This site on a Bryobacterales terminase posed a mixed chemical problem. A largely helical surface placed the hydrophobic F149 and P153 among acids (D145, E146, D178) and arginines (R37, R38, R152), so a binder had to cover nonpolar groups while accommodating both kinds of charge.

Target sequence: MPSSEFRLWADADRFARGALNFTPDPVQAEILRSTSRRILLNCCRQWGKSTVTAALIAHRLVHGGPRTLVVAVAPALRQSAELLHKTAAFLRLCDIRPRGDGRNQASLVLPNGARMVALPGRDATIRGFSAVSLLVFDEAARVPDETYFALRPMIAANSNAAIFAISTPHGQTGFFYDAWINGGSTWSRWQVTAPECPRIGPEFLEEERHNLTDIWFRQEYLCEFLQSQDCVFPADLVDAALFGSEDPL

Starting nanobody (VHH): QVQLVESGGGLVQAGGSLRLSCAASGFTGSINEAHWYRQAPGKEREWVAAINADGDSKHYADSVKGRFTISRDNAKNTVYLQMNSLKPEDTAVYYCNVEIDISPNNFEDYWGQGTQVTVSS

Here is the predicted structure of the unmutated complex.
């Protein structure tokens, strides 16, 4: 029989529980156990998407072999770098001390040769990357289509490569919405709204409902893909615009 | 063995049109997502257009929107790129990339060899 440690390392859910001291909620556990190579996660704010994503990445870096390459993309470098930093923190819990690659502003190189690179969306022209094992889009609904499609070829030389795209919605446009609605059975989909999240209490959620416009609450907490006519101004401008948020669809 | 053959490239005057074809063969399955890319000499490969399996979702790079149209004929396992109002900046080798659904939950990405498009001023 394989040892309990072998099962721990072979399954990202067990790896998270045993090696990362992270207990996934039921949906996080399903995602960690998934074998899908195309994952869409339409998740609310505060659910812990960065934590579960970092656990997934850490598992891939530790178990995927020395040629493993993970590329993480978000609209801004700060966002993708935060995901990289969470991943590094998990690796340290495994007594793994990653180093930078000396080339990229945000990178990890593990002793086993596995690598992770964090990139911003608009400047994510990747030269020299090939056979990417896992391509992660954080805040994917806000990543430009050109970035997404430019990066897809990087997984082509690796038959086990995967794409993981997570976001709150951002209108009925772009590759994230399109994959959600029109991507067919190739994509595995999970939706987690704030009422469904076990760590978000009803009092906090009611407070957020009162503090945000209806449009922003529906988008960020209820994970609704709103029509473009529903979004008139950025959230920081809504309080200054009398009656502006009542424009029709 | 899976083969992708691009065709339809050539030399054309600015303002002209070309239609590229990408014919896929050598498999028992269907084309999922398909894409066109291009690479000019000394430049990085650039995404041009994408189309989903059913053909009802299409995406374009900003530089080609309104001028290029991607389409597909699933009966022929062929993807097309109609290029209108061509500019010298469109000069490049054009590559087809397809994701082929070999069996349930099993798919692979493939690249064609490229076809040259040259737009003279």
């Amino acid at each position: 029989m394989p040892s309990s440690e072998f099962r721990l390392w072979a399954d990202a859910d067990r790896f998270a529980r045993g090696a990362l001291n992270f207990t996934p909620d039921p949906v996080q556990a399903e995602i960690l156990r998934s074998t899908s190579r195309r994952i869409l996660l339409n998740c609310c704010r505060q659910w812990g998407k960065s934590t579960v994503t970092a656990a997934l990445i850490a598992h891939r870096l530790v178990h995927g072999g020395p040629r493993t390459l993970v590329v993480a993309v978000a609209p801004a470098l700060r966002q993708s770098a935060e995901l990289l930093h969470k991943t590094a923190a998990f690796l340290r819990l495994c007594d793994i001390r990653p180093r930078g690659d000396g080339r990229n502003q945000a990178s990890l190189v593990l002793p086993n040769g596995a690598r992770m690179v964090a990139l911003p969306g608009r400047d994510a022209t990747i030269r020299g990357f090939s056979a990417v094992s896992l391509l992660v889009f954080d805040e994917a609904a806000r990543v430009p289509d050109e970035t997404y499609f430019a990066l897809r070829p990087m997984i082509a030389a690796n038959s086990n490569a995967a794409i993981f795209a997570i976001s709150t919605p951002h209108g009925q446009t772009g590759f994230f919405y399109d994959a959600w609605i029109n991507g067919g059975s190739t994509w595995s989909r999970w939706q987690v709204t704030a009422p469904e999240c076990p760590r978000i209490g009803p009092e906090f959620l009611e407070e957020e409902r009162h503090n945000l416009t209806d449009i922003w609450f529906r988008q960020e907490y209820l994970c609704e893909f709103l029509q473009s006519q529903d979004c008139v101004f950025p959230a920081d401008l809504v309080d200054a615009a009398l009656f502006g948020s009542e424009d029709p669809l | 063995q899976v083969q992708l053959v691009e065709s339809g490239g050539g030399l054309v005057q600015a303002g002209g049109s070309l239609r590229l074809s990408c014919a896929a063969s050598g498999f028992t399955g269907s084309i999922n997502e398909a894409h066109w890319y291009r690479q000019a000499p000394g430049k990085e490969r650039e995404w041009v257009a994408a189309i989903n399996a059913d053909g009802d979702s299409k995406h374009y790079a900003d530089s080609v929107k309104g001028r290029f149209t991607i389409s597909r004929d699933n009966a022929k396992n062929t993807v097309y790129l109609q290029m209108n109002s061509l500019k010298p900046e469109d000069t490049a080798v054009y590559y087809c990339n397809v994701e082929i659904d070999i069996s349930p939950n099993n798919f692979e990405d493939y690249w064609g060899q490229g076809t040259q498009v040259t737009v003279s001023s």

Residues are numbered sequentially along each chain, without an antibody numbering scheme. All structures and binding effects described here came from a prediction model, not from laboratory measurements. Each candidate was made from and compared with the template, meaning the best design up to that point.

## Candidate 1: N106S

N106S, in CDR3, was predicted to weaken binding. The asparagine had only brushed the target's R37, yet with serine the model could not place the binder confidently. So marginal a contact did not explain the loss, and the change was dropped.

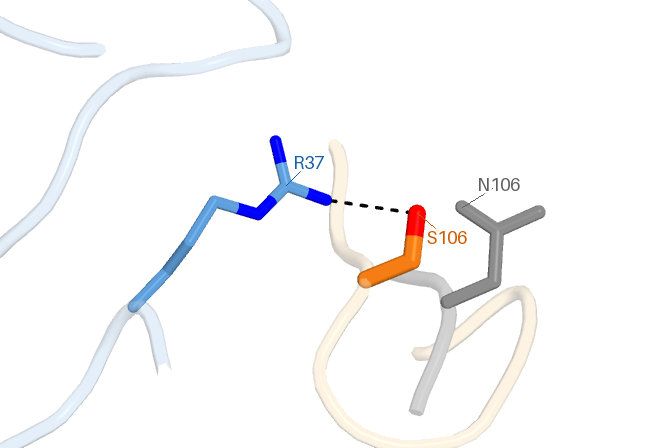
N106S beside the target's R37, with the old side chain in gray, the new one in orange and target residues in blue. Throughout, dashed lines are the polar contacts of just the one model drawn; the discussion ignores those that don't recur across predictions.

## Candidate 2: A50Y

With A50Y in CDR2, predicted affinity fell. The alanine's methyl group had rested against the target's F149, whereas the tyrosine version gave no reliable pose. The binder's H35, Y37, W47 and H59 also surrounded F149, so there was probably little room for another ring. Alanine stayed.

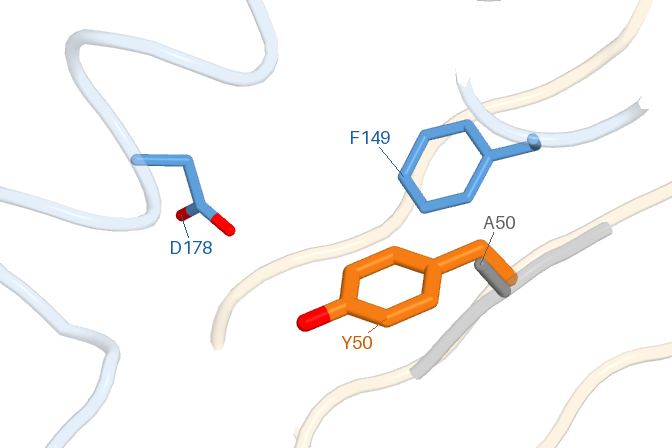
A50Y with the target's F149 and D178.

## Candidate 3: A50W

Predicted binding was weaker with A50W as well. Replacing the small contact on the target's F149 with an indole again left the complex without a dependable arrangement. Together, these aromatic changes suggested that alanine suited the position because it left space for the target's own ring. The template was unchanged.

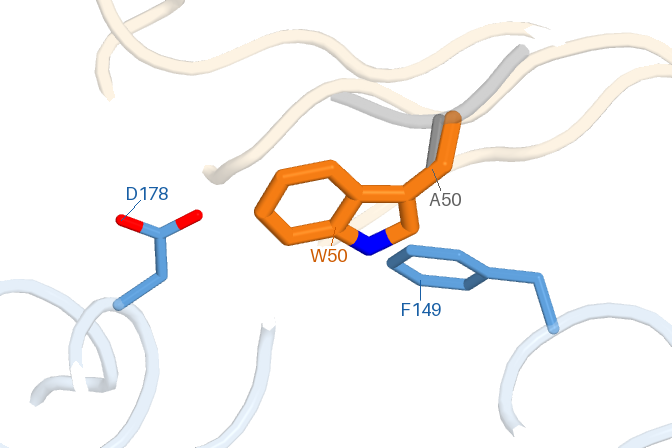
A50W with the target's F149 and D178.

## Candidate 4: D109G

D109G, in CDR3, was predicted to strengthen binding. The aspartate had formed a salt bridge with the target's R152, while glycine only grazed the target's A156.

Giving up a salt bridge can pay, because charged groups shed favorable interactions with water on entering an interface. The binder's E33 and E99 already paired with R152, so another carboxylate may have added more crowding and repulsion than attraction. Glycine could also have eased the loop's backbone geometry. D109G entered the template.

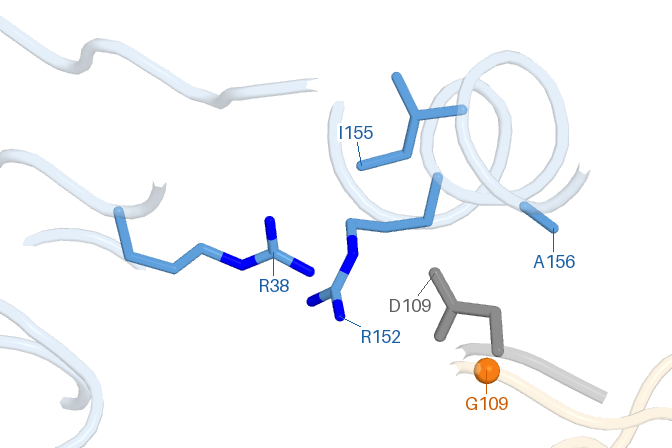
D109G with the target's R38, R152, I155 and A156.

## Candidate 5: F107Y

F107Y left predicted binding about the same. In CDR3, the phenylalanine had packed against the target's R37, R38 and T186 and made a backbone hydrogen bond to R37. Tyrosine touched the target's R37, R38 and S159 only lightly, but the binder's N105 gained a backbone hydrogen bond to R37. The gain may have offset the looser packing, and phenylalanine was retained.

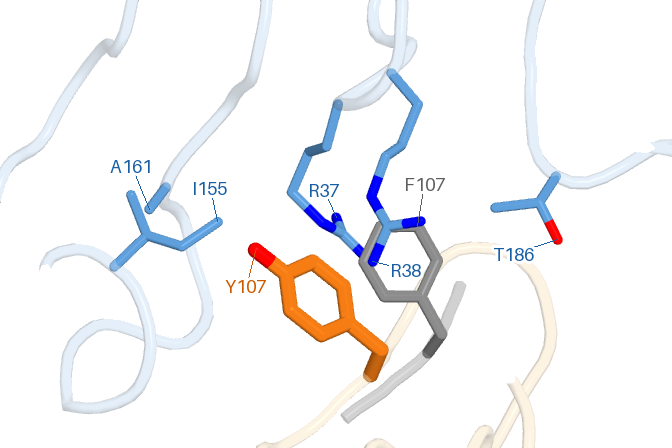
F107Y with the target's R37, R38, I155, A161 and T186.

## Candidate 6: S57G

Predicted affinity rose with S57G in CDR2. Serine had hydrogen-bonded to the target's D178, which glycine hardly reached, so the direct contacts did not account for the improvement. Possibly the loop settled better with no side chain here, since glycine allows backbone angles that other residues disfavor. S57G joined D109G in the template.

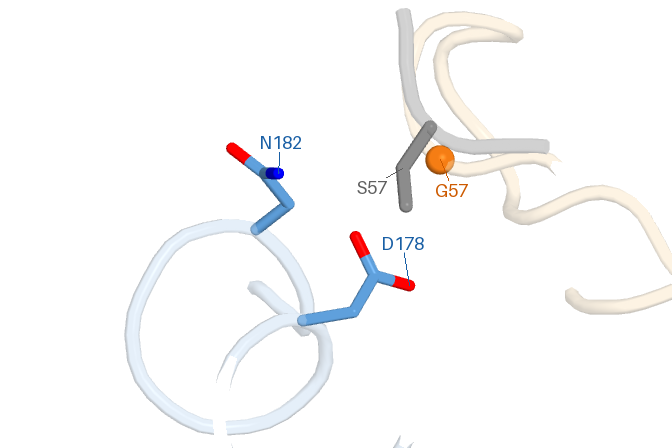
S57G with the target's D178 and N182.

## Candidate 7: N32D

The CDR1 change N32D made predicted binding weaker. Asparagine had made only glancing contact with the target's T186, and aspartate formed a new salt bridge with the target's R38. That arginine already had a partner in the binder's E99, so the extra charge may have cost more in desolvation and repulsion than it returned. The change was not kept.

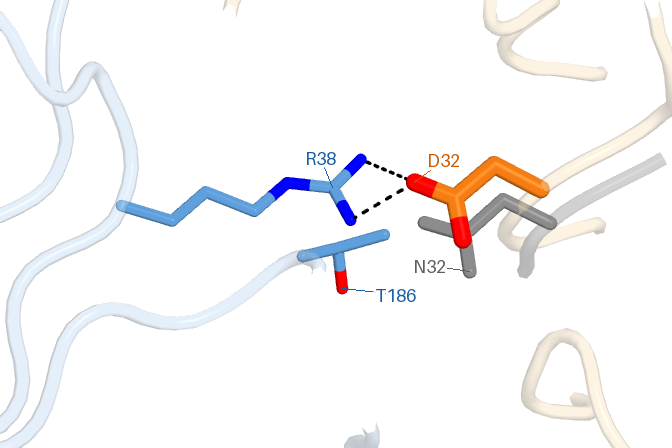
N32D with the target's R38 and T186.

## Candidate 8: H59P

H59P, in CDR2, was predicted to weaken binding sharply. Histidine had hydrogen-bonded to the target's D145 and D178 while packing against F149, G174 and D178. With proline, no trustworthy pose emerged. Proline lacks both the imidazole's hydrogen-bonding groups and a backbone NH, so it probably removed a central contact and may have distorted the binder too. Histidine remained.

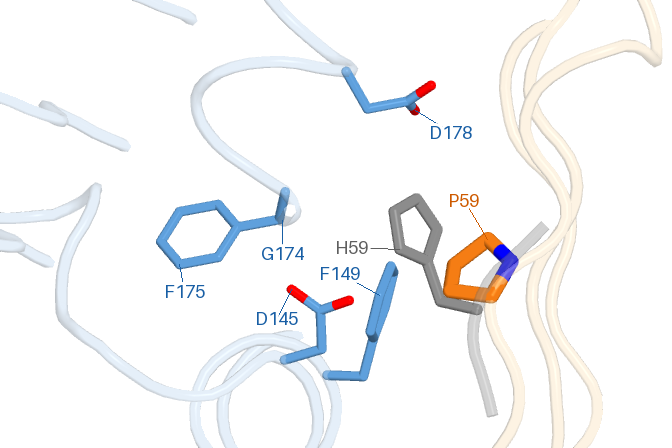
H59P with the target's D145, F149, G174, F175 and D178.

## Candidate 9: D101L

With D101L in CDR3, predicted binding was much stronger. The aspartate had had no consistent contact with the target, whereas leucine packed against the target's T186. Elsewhere, the binder's N105 gained packing on the target's S36 and a hydrogen bond to the backbone of R37, and the binder's D56 came to rest against the target's N182.

Threonine's methyl group offers a nonpolar surface that suits leucine better than a carboxylate. The wider gains suggested that the change also helped seat the loops. It was carried forward with S57G and D109G.

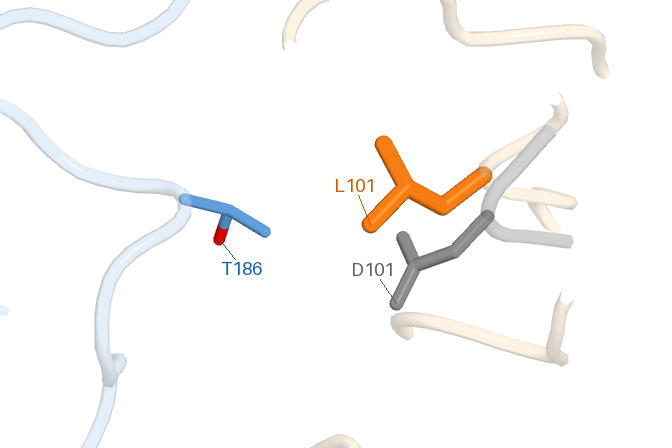
D101L with the target's T186.

## Candidate 10: G57Y

Predicted affinity fell steeply with G57Y. Where glycine had scarcely met the target's D178, tyrosine packed against both Y177 and D178. However, the binder's N52 lost its hydrogen bond to the backbone of the target's N182, and the binder's D56 lost its packing on that residue. The ring probably displaced CDR2, consistent with glycine having done better than even serine. Glycine stayed.

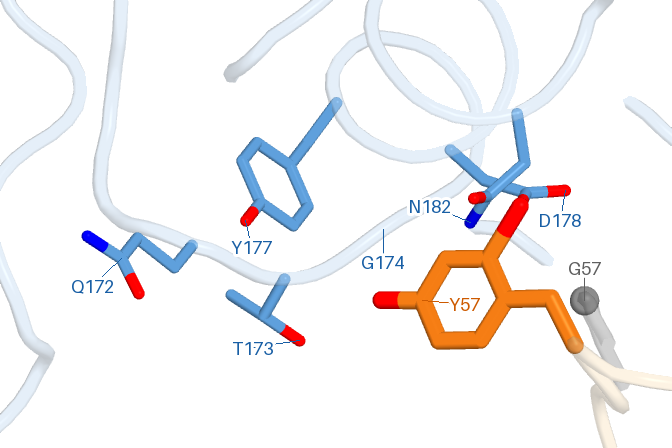
G57Y with the target's Q172, T173, G174, Y177, D178 and N182.

## Candidate 11: E33D

E33D, in CDR1, was predicted to weaken binding. Both acids formed a salt bridge with the target's R152, and the binder's E44 gained one with the target's R127. But the binder's L101 came off the target's T186, and its N105 lost hydrogen bonds to the target backbone at T35 and R37. Reaching R152 with a shorter side chain may have shifted the binder at the expense of CDR3. Glutamate was retained.

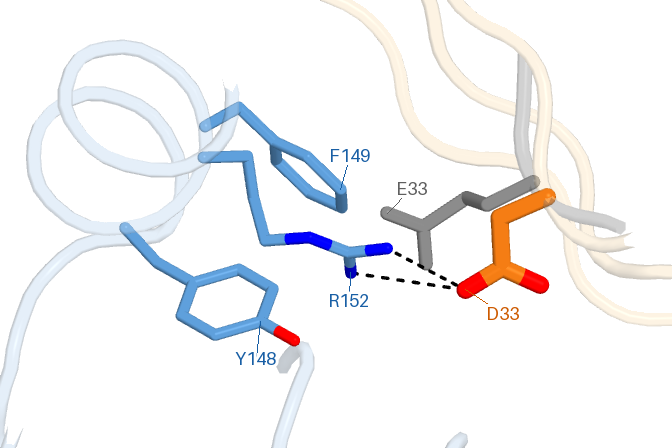
E33D with the target's Y148, F149 and R152.

## Candidate 12: N52Y

Predicted binding was weaker with N52Y in CDR2. Asparagine had hydrogen-bonded to the backbone of the target's N182. Tyrosine instead packed against the target's F149, D178, A179, N182 and G183 and hydrogen-bonded to the backbone of F175. The binder's N32 also gained a hydrogen bond to the target's T186, and its D54 replaced D56 against N182.

These richer contacts did not explain the decline, though fitting the ring may have strained the loop. The change was set aside.

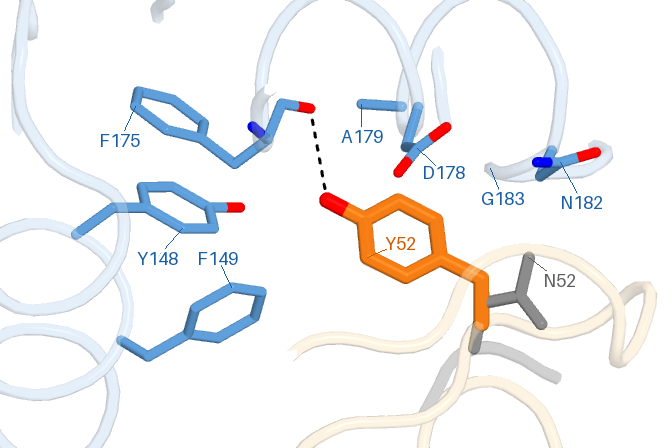
N52Y with the target's Y148, F149, F175, D178, A179, N182 and G183.

## Candidate 13: F107N

F107N caused a large fall in predicted affinity. Phenylalanine had lain against the target's R37, R38 and T186, while asparagine just skimmed R38. The binder's N105 also lost its packing on the target's S36 and its hydrogen bonds to the backbone of T35 and R37. Since tyrosine had been tolerated, a broad ring against the arginine side chains seemed to be what held this stretch of CDR3 in place. Phenylalanine stayed.

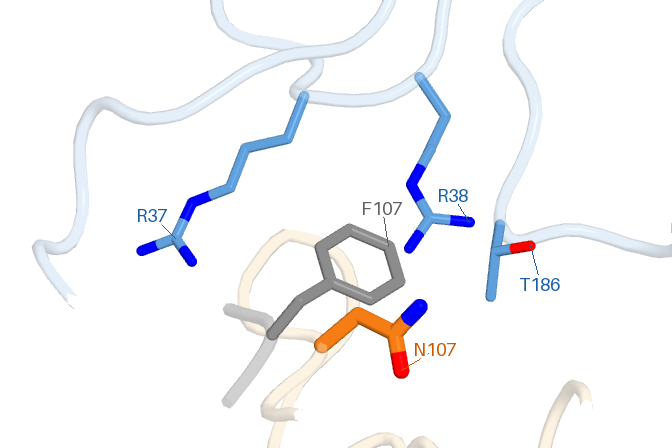
F107N with the target's R37, R38 and T186.

## Candidate 14: D56E

Predicted binding was essentially unchanged by D56E in CDR2. Either acid packed against the target's N182, suggesting that this contact did not depend on exact side-chain length. The template kept its aspartate.

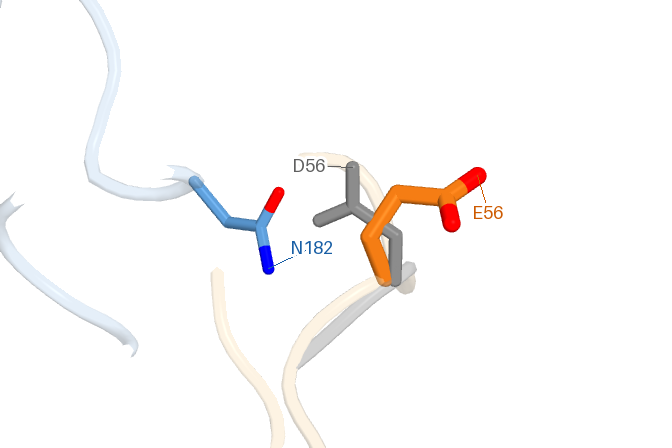
D56E with the target's N182, the old binder laid onto the new pose.

## Candidate 15: E99W

E99W, in CDR3, was predicted to weaken binding greatly. Glutamate had formed salt bridges with the target's R38 and R152, and with tryptophan the model found no convincing pose. Lost charge pairing and added bulk could both have contributed, and this change could not separate them. It was discarded.

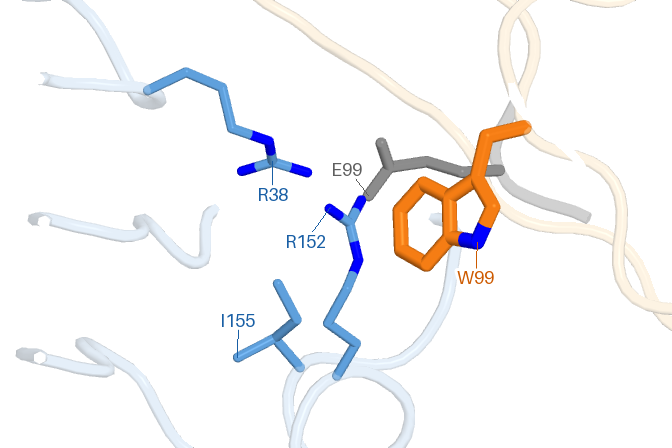
E99W with the target's R38, R152 and I155.

## What the predictions favor

The best design carried S57G/D101L/D109G. Its predicted binding was much stronger than that of the starting nanobody, and its interface was modelled with confidence.

Final sequence: QVQLVESGGGLVQAGGSLRLSCAASGFTGSINEAHWYRQAPGKEREWVAAINADGDGKHYADSVKGRFTISRDNAKNTVYLQMNSLKPEDTAVYYCNVEILISPNNFEGYWGQGTQVTVSS

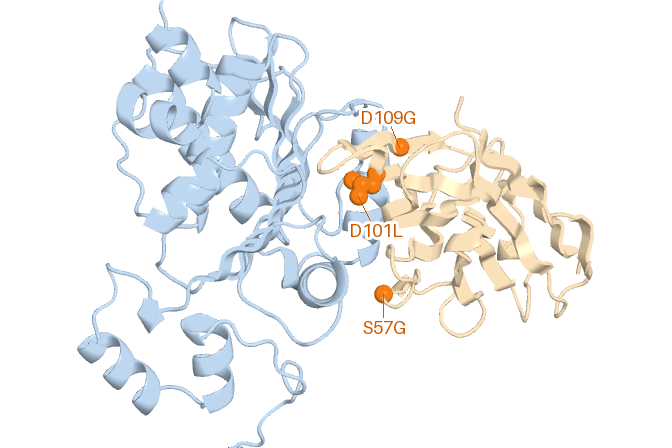
The whole final complex, with the target in pale blue, the binder in pale orange and side chains that differ from the start as orange spheres.

The predictions favored a snug enclosure for the target's F149, built from the binder's H35, Y37, W47, A50 and H59, with Y37 and W111 covering the target's P153. The framework residues were never varied, so their importance was inferred from contacts alone. Binder position 50 did best small, and histidine at 59 supplied both packing and hydrogen bonds to the target's D145 and D178.

Around the target's R38 and R152, the model preferred glutamates at binder positions 33 and 99, without further acids at 32 or 109. It favored leucine at 101 against the target's T186 and an aromatic ring at 107 against R37 and R38, with the binder's N105 hydrogen-bonding to the neighboring target backbone and asparagine kept at 106. Near the target's D178 and N182, it favored glycine at binder position 57, asparagine at 52 and either acid at 56.

The changes to avoid, by these predictions, were bulky aromatics at binder positions 50, 52, 57 and 99, proline at 59, a shorter acid at 33 and a small polar residue at 107.